Designing a minibinder against a Levilinea saccharolytica phosphatase-domain protein

The binder covered a long loop rich in acidic residues, alanines and prolines, together with the edge of a helix and a nearby strand. This surface belonged to a tyrosine specific protein phosphatases domain-containing protein from Levilinea saccharolytica. Every structure and effect on binding described here came from computational prediction, not from measurement.

Target, possibly one domain of the protein: MEPCSNPLPFPKTYWVLPGRLLAGPHPGSQDPTVTDQQLHALLDCGVRSILNLQEAAEMDQADPPYAPYWLRLQELTDARGLAFRWQRHPIPDYTAPTPQDMRRILDALDGALASEGAVYLHCWGGVGRTGTVVGCFLARRGLAVGEEALQLLNQLRQVIPNARSAPESEAQIALVRAWPIGA

Starting binder, 71 residues: QKYDLEGKTAEELATLAAEILYMVSQQNAKNPSPANERMIKRLRQFKRDFRADRGVSGADAARALREILSQ

Structure prediction before any mutation:
């Protein structure tokens, strides 16, 4: 699947590396038709790996409940004959991971990016936890560091109408601001 | 047990527990039962207790989940 000419598969998504790294919100919906549309859109844009930053219990209180989208994703990728990798790297909502945990997440992200296809990185809203990882990733790759990493993160998000500033918490912002180039 | 729990990390087992919780919750919504309500509670507690950030081994998590599913 060729990358789209940078179209966005559904609202609140944004390319961090065009055609290679996409970031955004939880791709599943309480409406299974919307889930199917969004999962197909991810596959159509070339996504072949997902890193899910949510905790396994995070959505247990939802009413109606969310179906585990990764089960439906498995059905869709099997039907297309696609190799696909789904991983969970949980960060508690509104928290910053430790530097050690962030390095592990960035290593997993680099590993996913070494394979063919694009990677989708998400949390619930695509703002806090996802923004924290993207900001630190920009520093790891030498694309921006410190305050410039925060600025570039928010520039990339300008494709989202009325985009919220990312990340969310002071601890998340501080981690991105402090993340050393190349770490 | 229907599920293969051996050789999985605690986080993989927590993800499996989320899948099972969804299925049991759907069954319980259609036909409420005390057995399903107890399993829902135990699966939610399992996911809180056997988180990756607590350093729990896959073997201990598998033992705990197996006990929940065997009832």
């Amino acid at each position: 699947m060729e990358p789209c000419s940078n179209p966005l598969p559904f609202p609140k998504t944004y390319w961090v590396l065009p055609g290679r790294l996409l970031a955004g919100p939880h791709p599943g919906s309480q409406d299974p038709t919307v889930t199917d549309q969004q999962l197909h859109a991810l596959l159509d844009c070339g996504v072949r790996s997902i890193l899910n930053l949510q905790e396994a219990a995070e959505m247990d209180q939802a009413d109606p409940p969310y179906a585990p989208y990764w089960l439906r994703l498995q059905e869709l990728t099997d039907a297309r004959g696609l190799a696909f990798r789904w991983q969970r790297h949980p960060i508690p909502d509104y928290t910053a991971p430790t530097p050690q945990d962030m390095r592990r997440i960035l290593d997993a992200l680099d590993g996913a990016l070494a394979s063919e296809g694009a990677v989708y990185l998400h949390c619930w809203g695509g703002v806090g936890r996802t923004g924290t990882v993207v900001g630190c990733f920009l520093a790891r790759r030498g694309l921006a560091v410190g305050e410039e990493a925060l600025q570039l993160l928010n520039q990339l998000r300008q494709v989202i109408p009325n985009a919220r500033s990312a990340p969310e918490s002071e601890a998340q912002i501080a981690l991105v601001r402090a993340w050393p180039i190349g770490a | 047990q229907k599920y293969d729990l051996e050789g999985k990390t605690a986080e993989e087992l927590a993800t499996l527990a989320a899948e099972i919780l969804y299925m049991v919750s759907q069954q319980n919504a259609k036909n409420p039962s005390p057995a399903n309500e107890r399993m829902i509670k135990r699966l939610r507690q399992f996911k809180r207790d056997f988180r990756a950030d607590r350093g729990v081994s896959g073997a201990d998590a598998a033992r705990a989940l197996r006990e929940i599913l065997s009832q």

The binder met the target with its first two helices. Each design was compared with the parent, the best design up to that point, which was initially the starting binder.

The substitution Y22->I was predicted to weaken binding greatly. On the first helix, the tyrosine had rested against target P65, Y66, A67 and P68, whereas the variant could not be placed reliably. Flat rings stack well on prolines, which a short, branched side chain probably could not imitate.

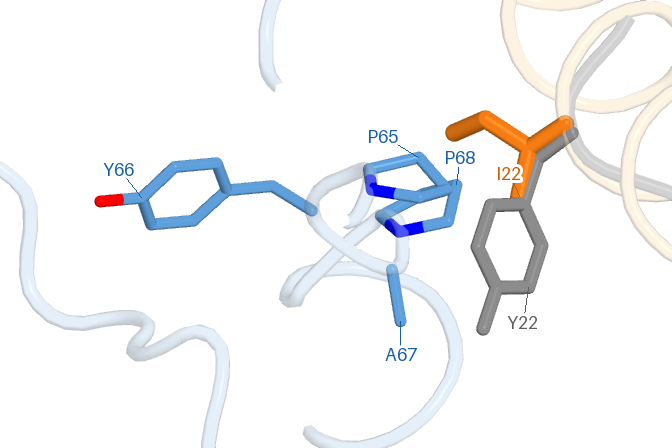
Y22->I overlaid on the parent's pose near target P65 to P68, with the old side chain gray, the new one orange and target residues blue. These views use one predicted model apiece and draw its polar contacts as dashes; the description keeps to bonds found in a majority of the models.

E11->F was expected to reduce affinity sharply. This first-helix glutamate had lain against target R88 and P90, forming a salt bridge with the arginine. The variant's pose was uncertain, but phenylalanine added bulk and could make no polar bond.

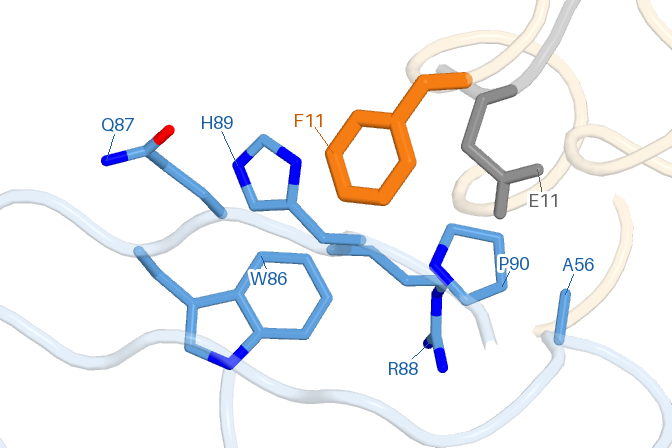
E11->F overlaid on the parent's pose near target A56, W86, R88 and P90.

With E11->K, the design was expected to be a much weaker binder, and no dependable complex emerged. Lysine put a positive charge where the glutamate had paired with target R88, plausibly turning attraction into repulsion.

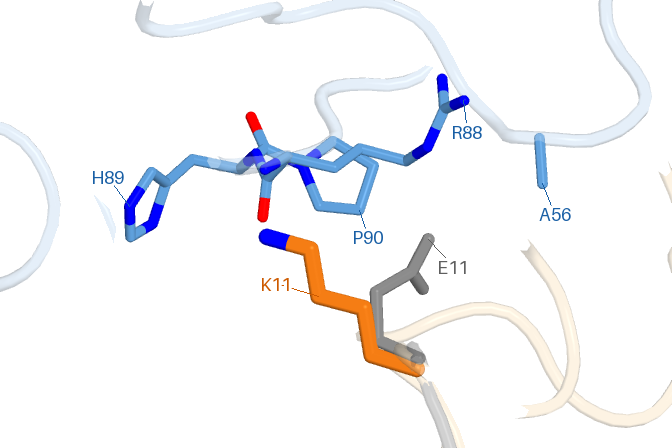
E11->K overlaid on the parent's pose near target A56, R88 and P90.

Q26->K was predicted to weaken binding severely and left the pose unresolved. The glutamine, on the first helix, had only grazed target P65, so its contacts did not explain the loss.

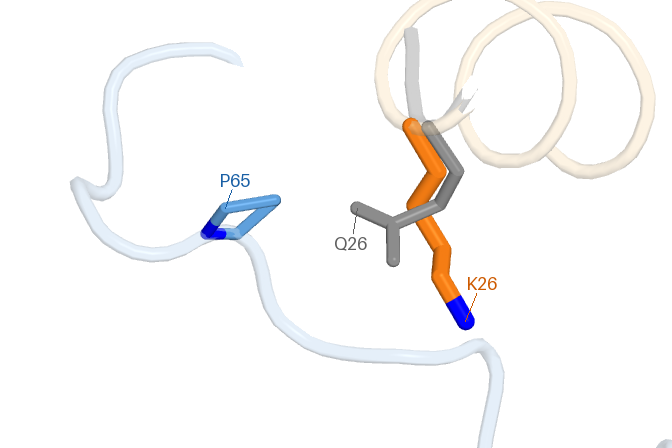
Q26->K overlaid on the parent's pose near target P65.

Together, A18->M, Y22->M and K47->I were expected to reduce affinity, with no trustworthy pose. Binder A18 had only brushed the target, but the design gave up the Y22 ring and the bonds from second-helix K47 to target D60 and the A56 backbone. No single substitution could be blamed.

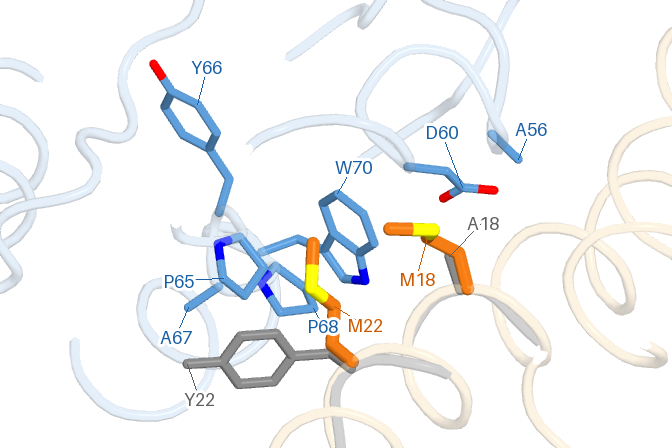
Y22->M and A18->M overlaid on the parent's pose near target A56, D60, P65 to P68 and W70.

A design combining E11->I, L21->K and Y22->M was expected to be a far weaker binder. Its placement was doubtful. It removed the salt bridge to target R88, the leucine lying against target D60 and the ring on the prolines, and any of these losses could have mattered.

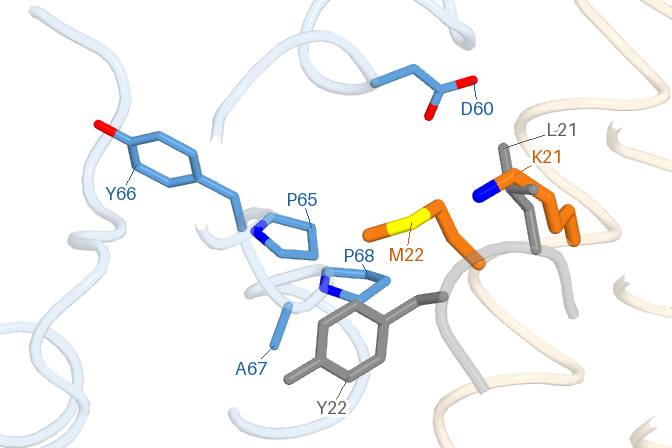
Y22->M and L21->K near target D60 and P65 to P68.

A18->R, E19->D and L21->H, all on the first helix, were predicted to weaken binding greatly, and the complex was poorly defined. Binder E19 had touched target P68, W70 and L71 and hydrogen-bonded to W70. Aspartate may have been too short for this, though the other substitutions confounded that reading.

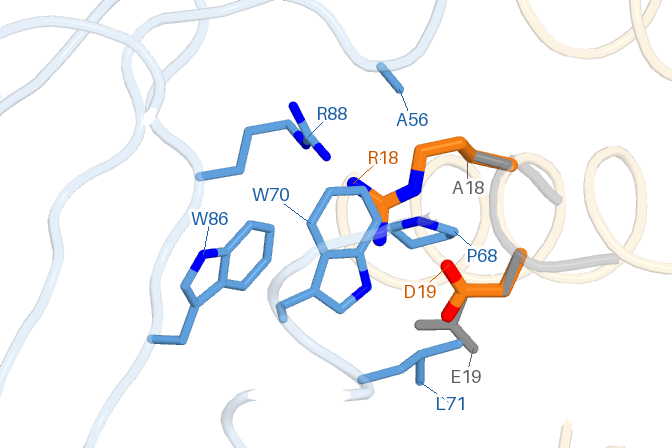
A18->R and E19->D overlaid on the parent's pose near target A56, P68, W70 and L71.

R51->I was expected to reduce affinity and gave no reliable pose. The arginine, on the second helix, had formed a salt bridge with target E55. Isoleucine presumably left this acidic part of the loop without its partner.

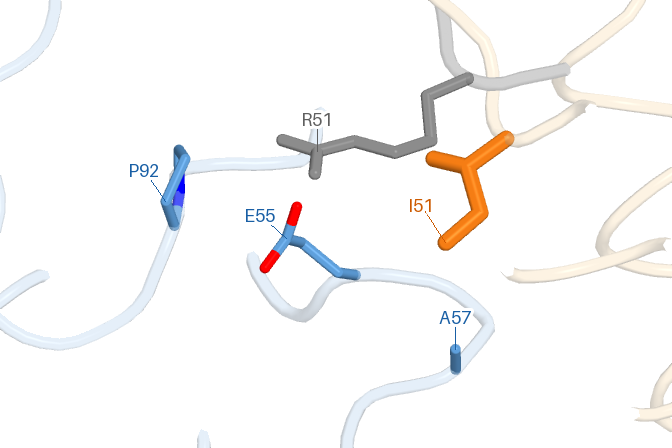
R51->I near target E55, A57 and P92.

T15->Q was predicted to strengthen binding greatly. Like the threonine, this first-helix glutamine lay against target W70 and W86 and hydrogen-bonded to R88. Elsewhere, binder E11 gained a hydrogen bond to the target's A56 backbone, and binder L21 and S25 reached target P65, while binder K47 lost its A56 contacts and its salt bridge to target D60. The longer side chain may have let the helix settle differently. This design became the parent.

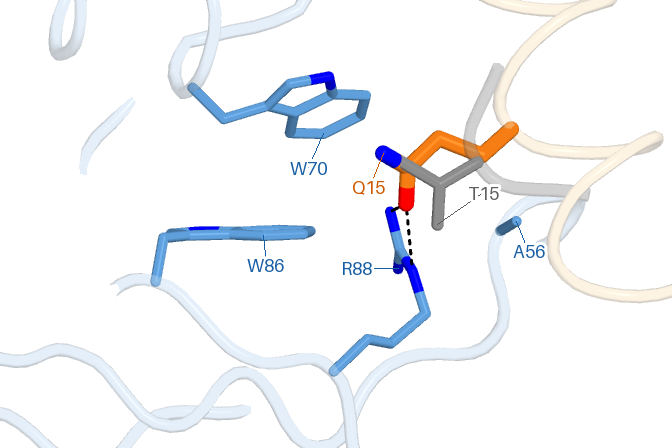
T15->Q near target A56, W70, W86 and R88.

K47->L was expected to enhance affinity and was carried forward. Leucine kept the lysine's packing against target A57 and D60. Binder A18 now met target M59, binder L21 met D60, and binder R51 hydrogen-bonded to the target's A57 backbone. With the salt bridge already gone, a nonpolar side chain probably filled this position at less cost than a charged one.

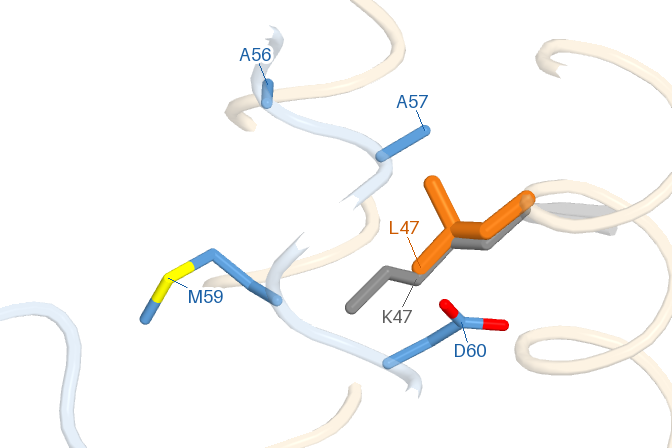
K47->L near target A56, A57, M59 and D60.

Adding A18->Y, Q27->E and I68->V gave a design expected to be a stronger binder, and it became the parent. Where alanine had touched only target M59, tyrosine also reached P68 and W70 and hydrogen-bonded to the Y66 backbone. Binder positions 27 and 68 made no lasting target contact, so the tyrosine was the likeliest cause, although it was not tested alone. The gain came despite some lost contacts, including the salt bridge from binder E11 to target R88.

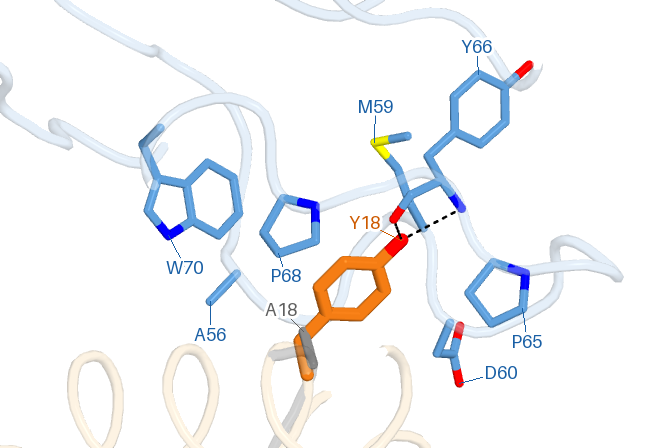
A18->Y near target M59, Y66, P68 and W70.

E11->A was expected to reduce affinity greatly. Alanine only skimmed target A56, losing the hydrogen bond to its backbone and the packing on R88 and P90. Since this parent already lacked the salt bridge, glutamate's reach and hydrogen bonding seemed to matter in their own right.

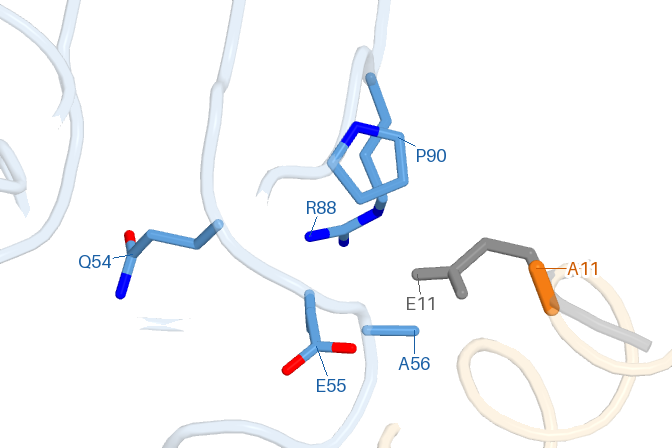
E11->A near target A56, R88 and P90.

D4->E, N31->R and E67->D were predicted to leave binding about the same, and were not kept. These binder positions, two in loops and one on the third helix, had no persistent contact with the target before or after.

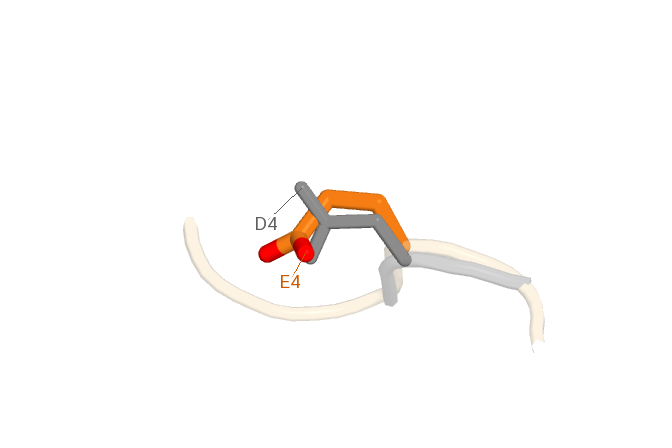
D4->E, with no target residue near enough to be drawn.

M23->E was expected to make little difference to affinity, so the parent stayed. Although the position lay on the first helix, neither side chain steadily engaged the target.

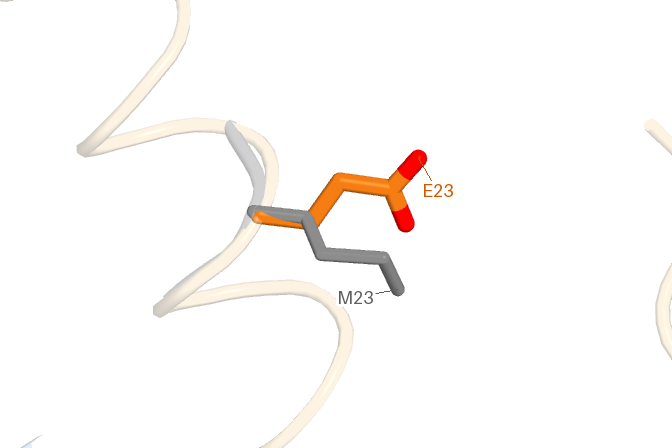
M23->E, with no target residue near enough to be drawn.

R44->L was predicted to weaken binding sharply, leaving the pose in doubt. From the second helix, the arginine had hydrogen-bonded to the backbone of target D60 and A62. Exposed loop carbonyls suit a long hydrogen-bond donor, and leucine had nothing comparable to offer.

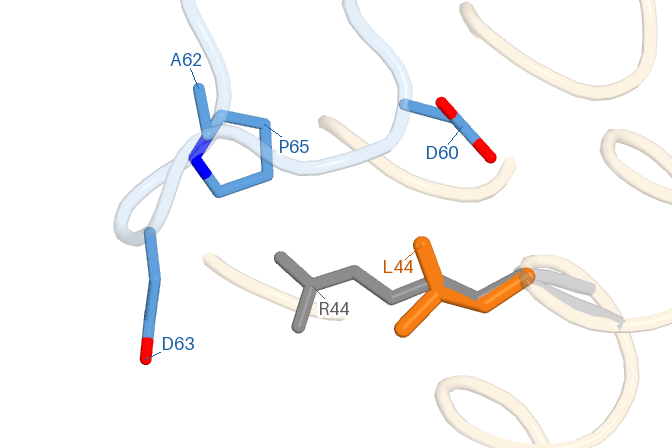
R44->L overlaid on the parent's pose near target D60, A62, D63 and P65.

With Q15->D, the design was expected to be a much weaker binder. Aspartate formed a salt bridge with target R88 but lost the packing on W70 and W86 that both threonine and glutamine had made. Binder Y18 also left target M59, and binder R51 switched from target D60 to E55. Covering the tryptophans with a neutral side chain was apparently worth more than the charge pair.

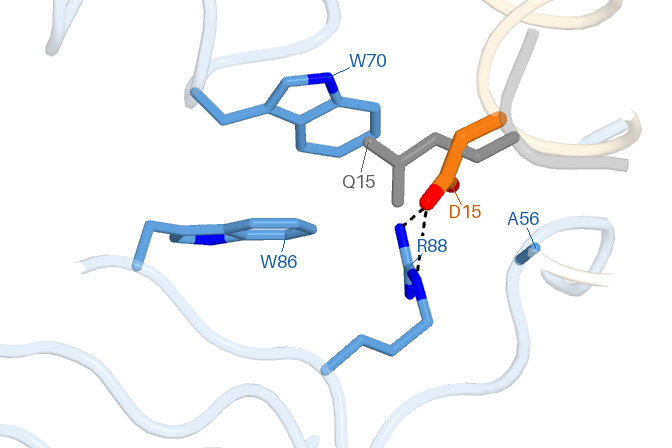
Q15->D near target A56, W70, W86 and R88.

A14->D, Y18->E and S25->G were expected to reduce affinity greatly, and no convincing pose was found. The design removed the tyrosine's contacts and the serine's packing on target P65, and placed two acids near an acidic loop. Their separate effects could not be told apart.

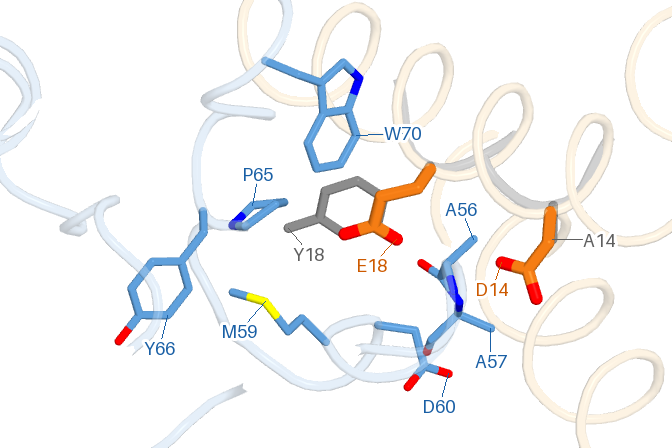
Y18->E and A14->D overlaid on the parent's pose near target A56, M59, D60, Y66 and W70.

The best design overall carried T15->Q, A18->Y, Q27->E, K47->L and I68->V. It was expected to be a much stronger binder than the starting sequence, and its interface was modelled with confidence.

Best design: QKYDLEGKTAEELAQLAYEILYMVSQENAKNPSPANERMIKRLRQFLRDFRADRGVSGADAARALREVLSQ

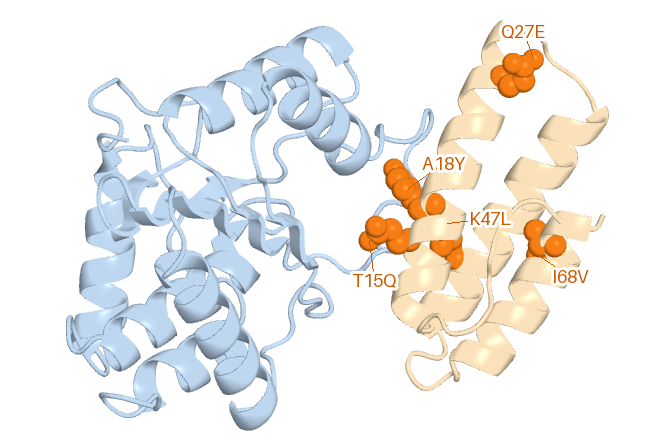
The final complex, with the target pale blue, the binder pale orange and side chains that differ from the start as orange spheres.

On the binder's first helix, the predictions favored glutamate at 11, beside target A56, R88 and P90, and neutral glutamine at 15, across target W70 and W86. They favored tyrosine at 22 on the proline-rich stretch and, less directly, at 18 against target M59, P68 and W70. Binder E19 and S25 extended this face but were never changed alone. On the second helix, the predictions favored leucine at 47 and arginines at 44 and 51, which bonded to the target loop's backbone and acidic side chains. They argued against replacing E11, removing the ring at 22, making either arginine nonpolar, or placing aspartate at 15 or lysine at 26.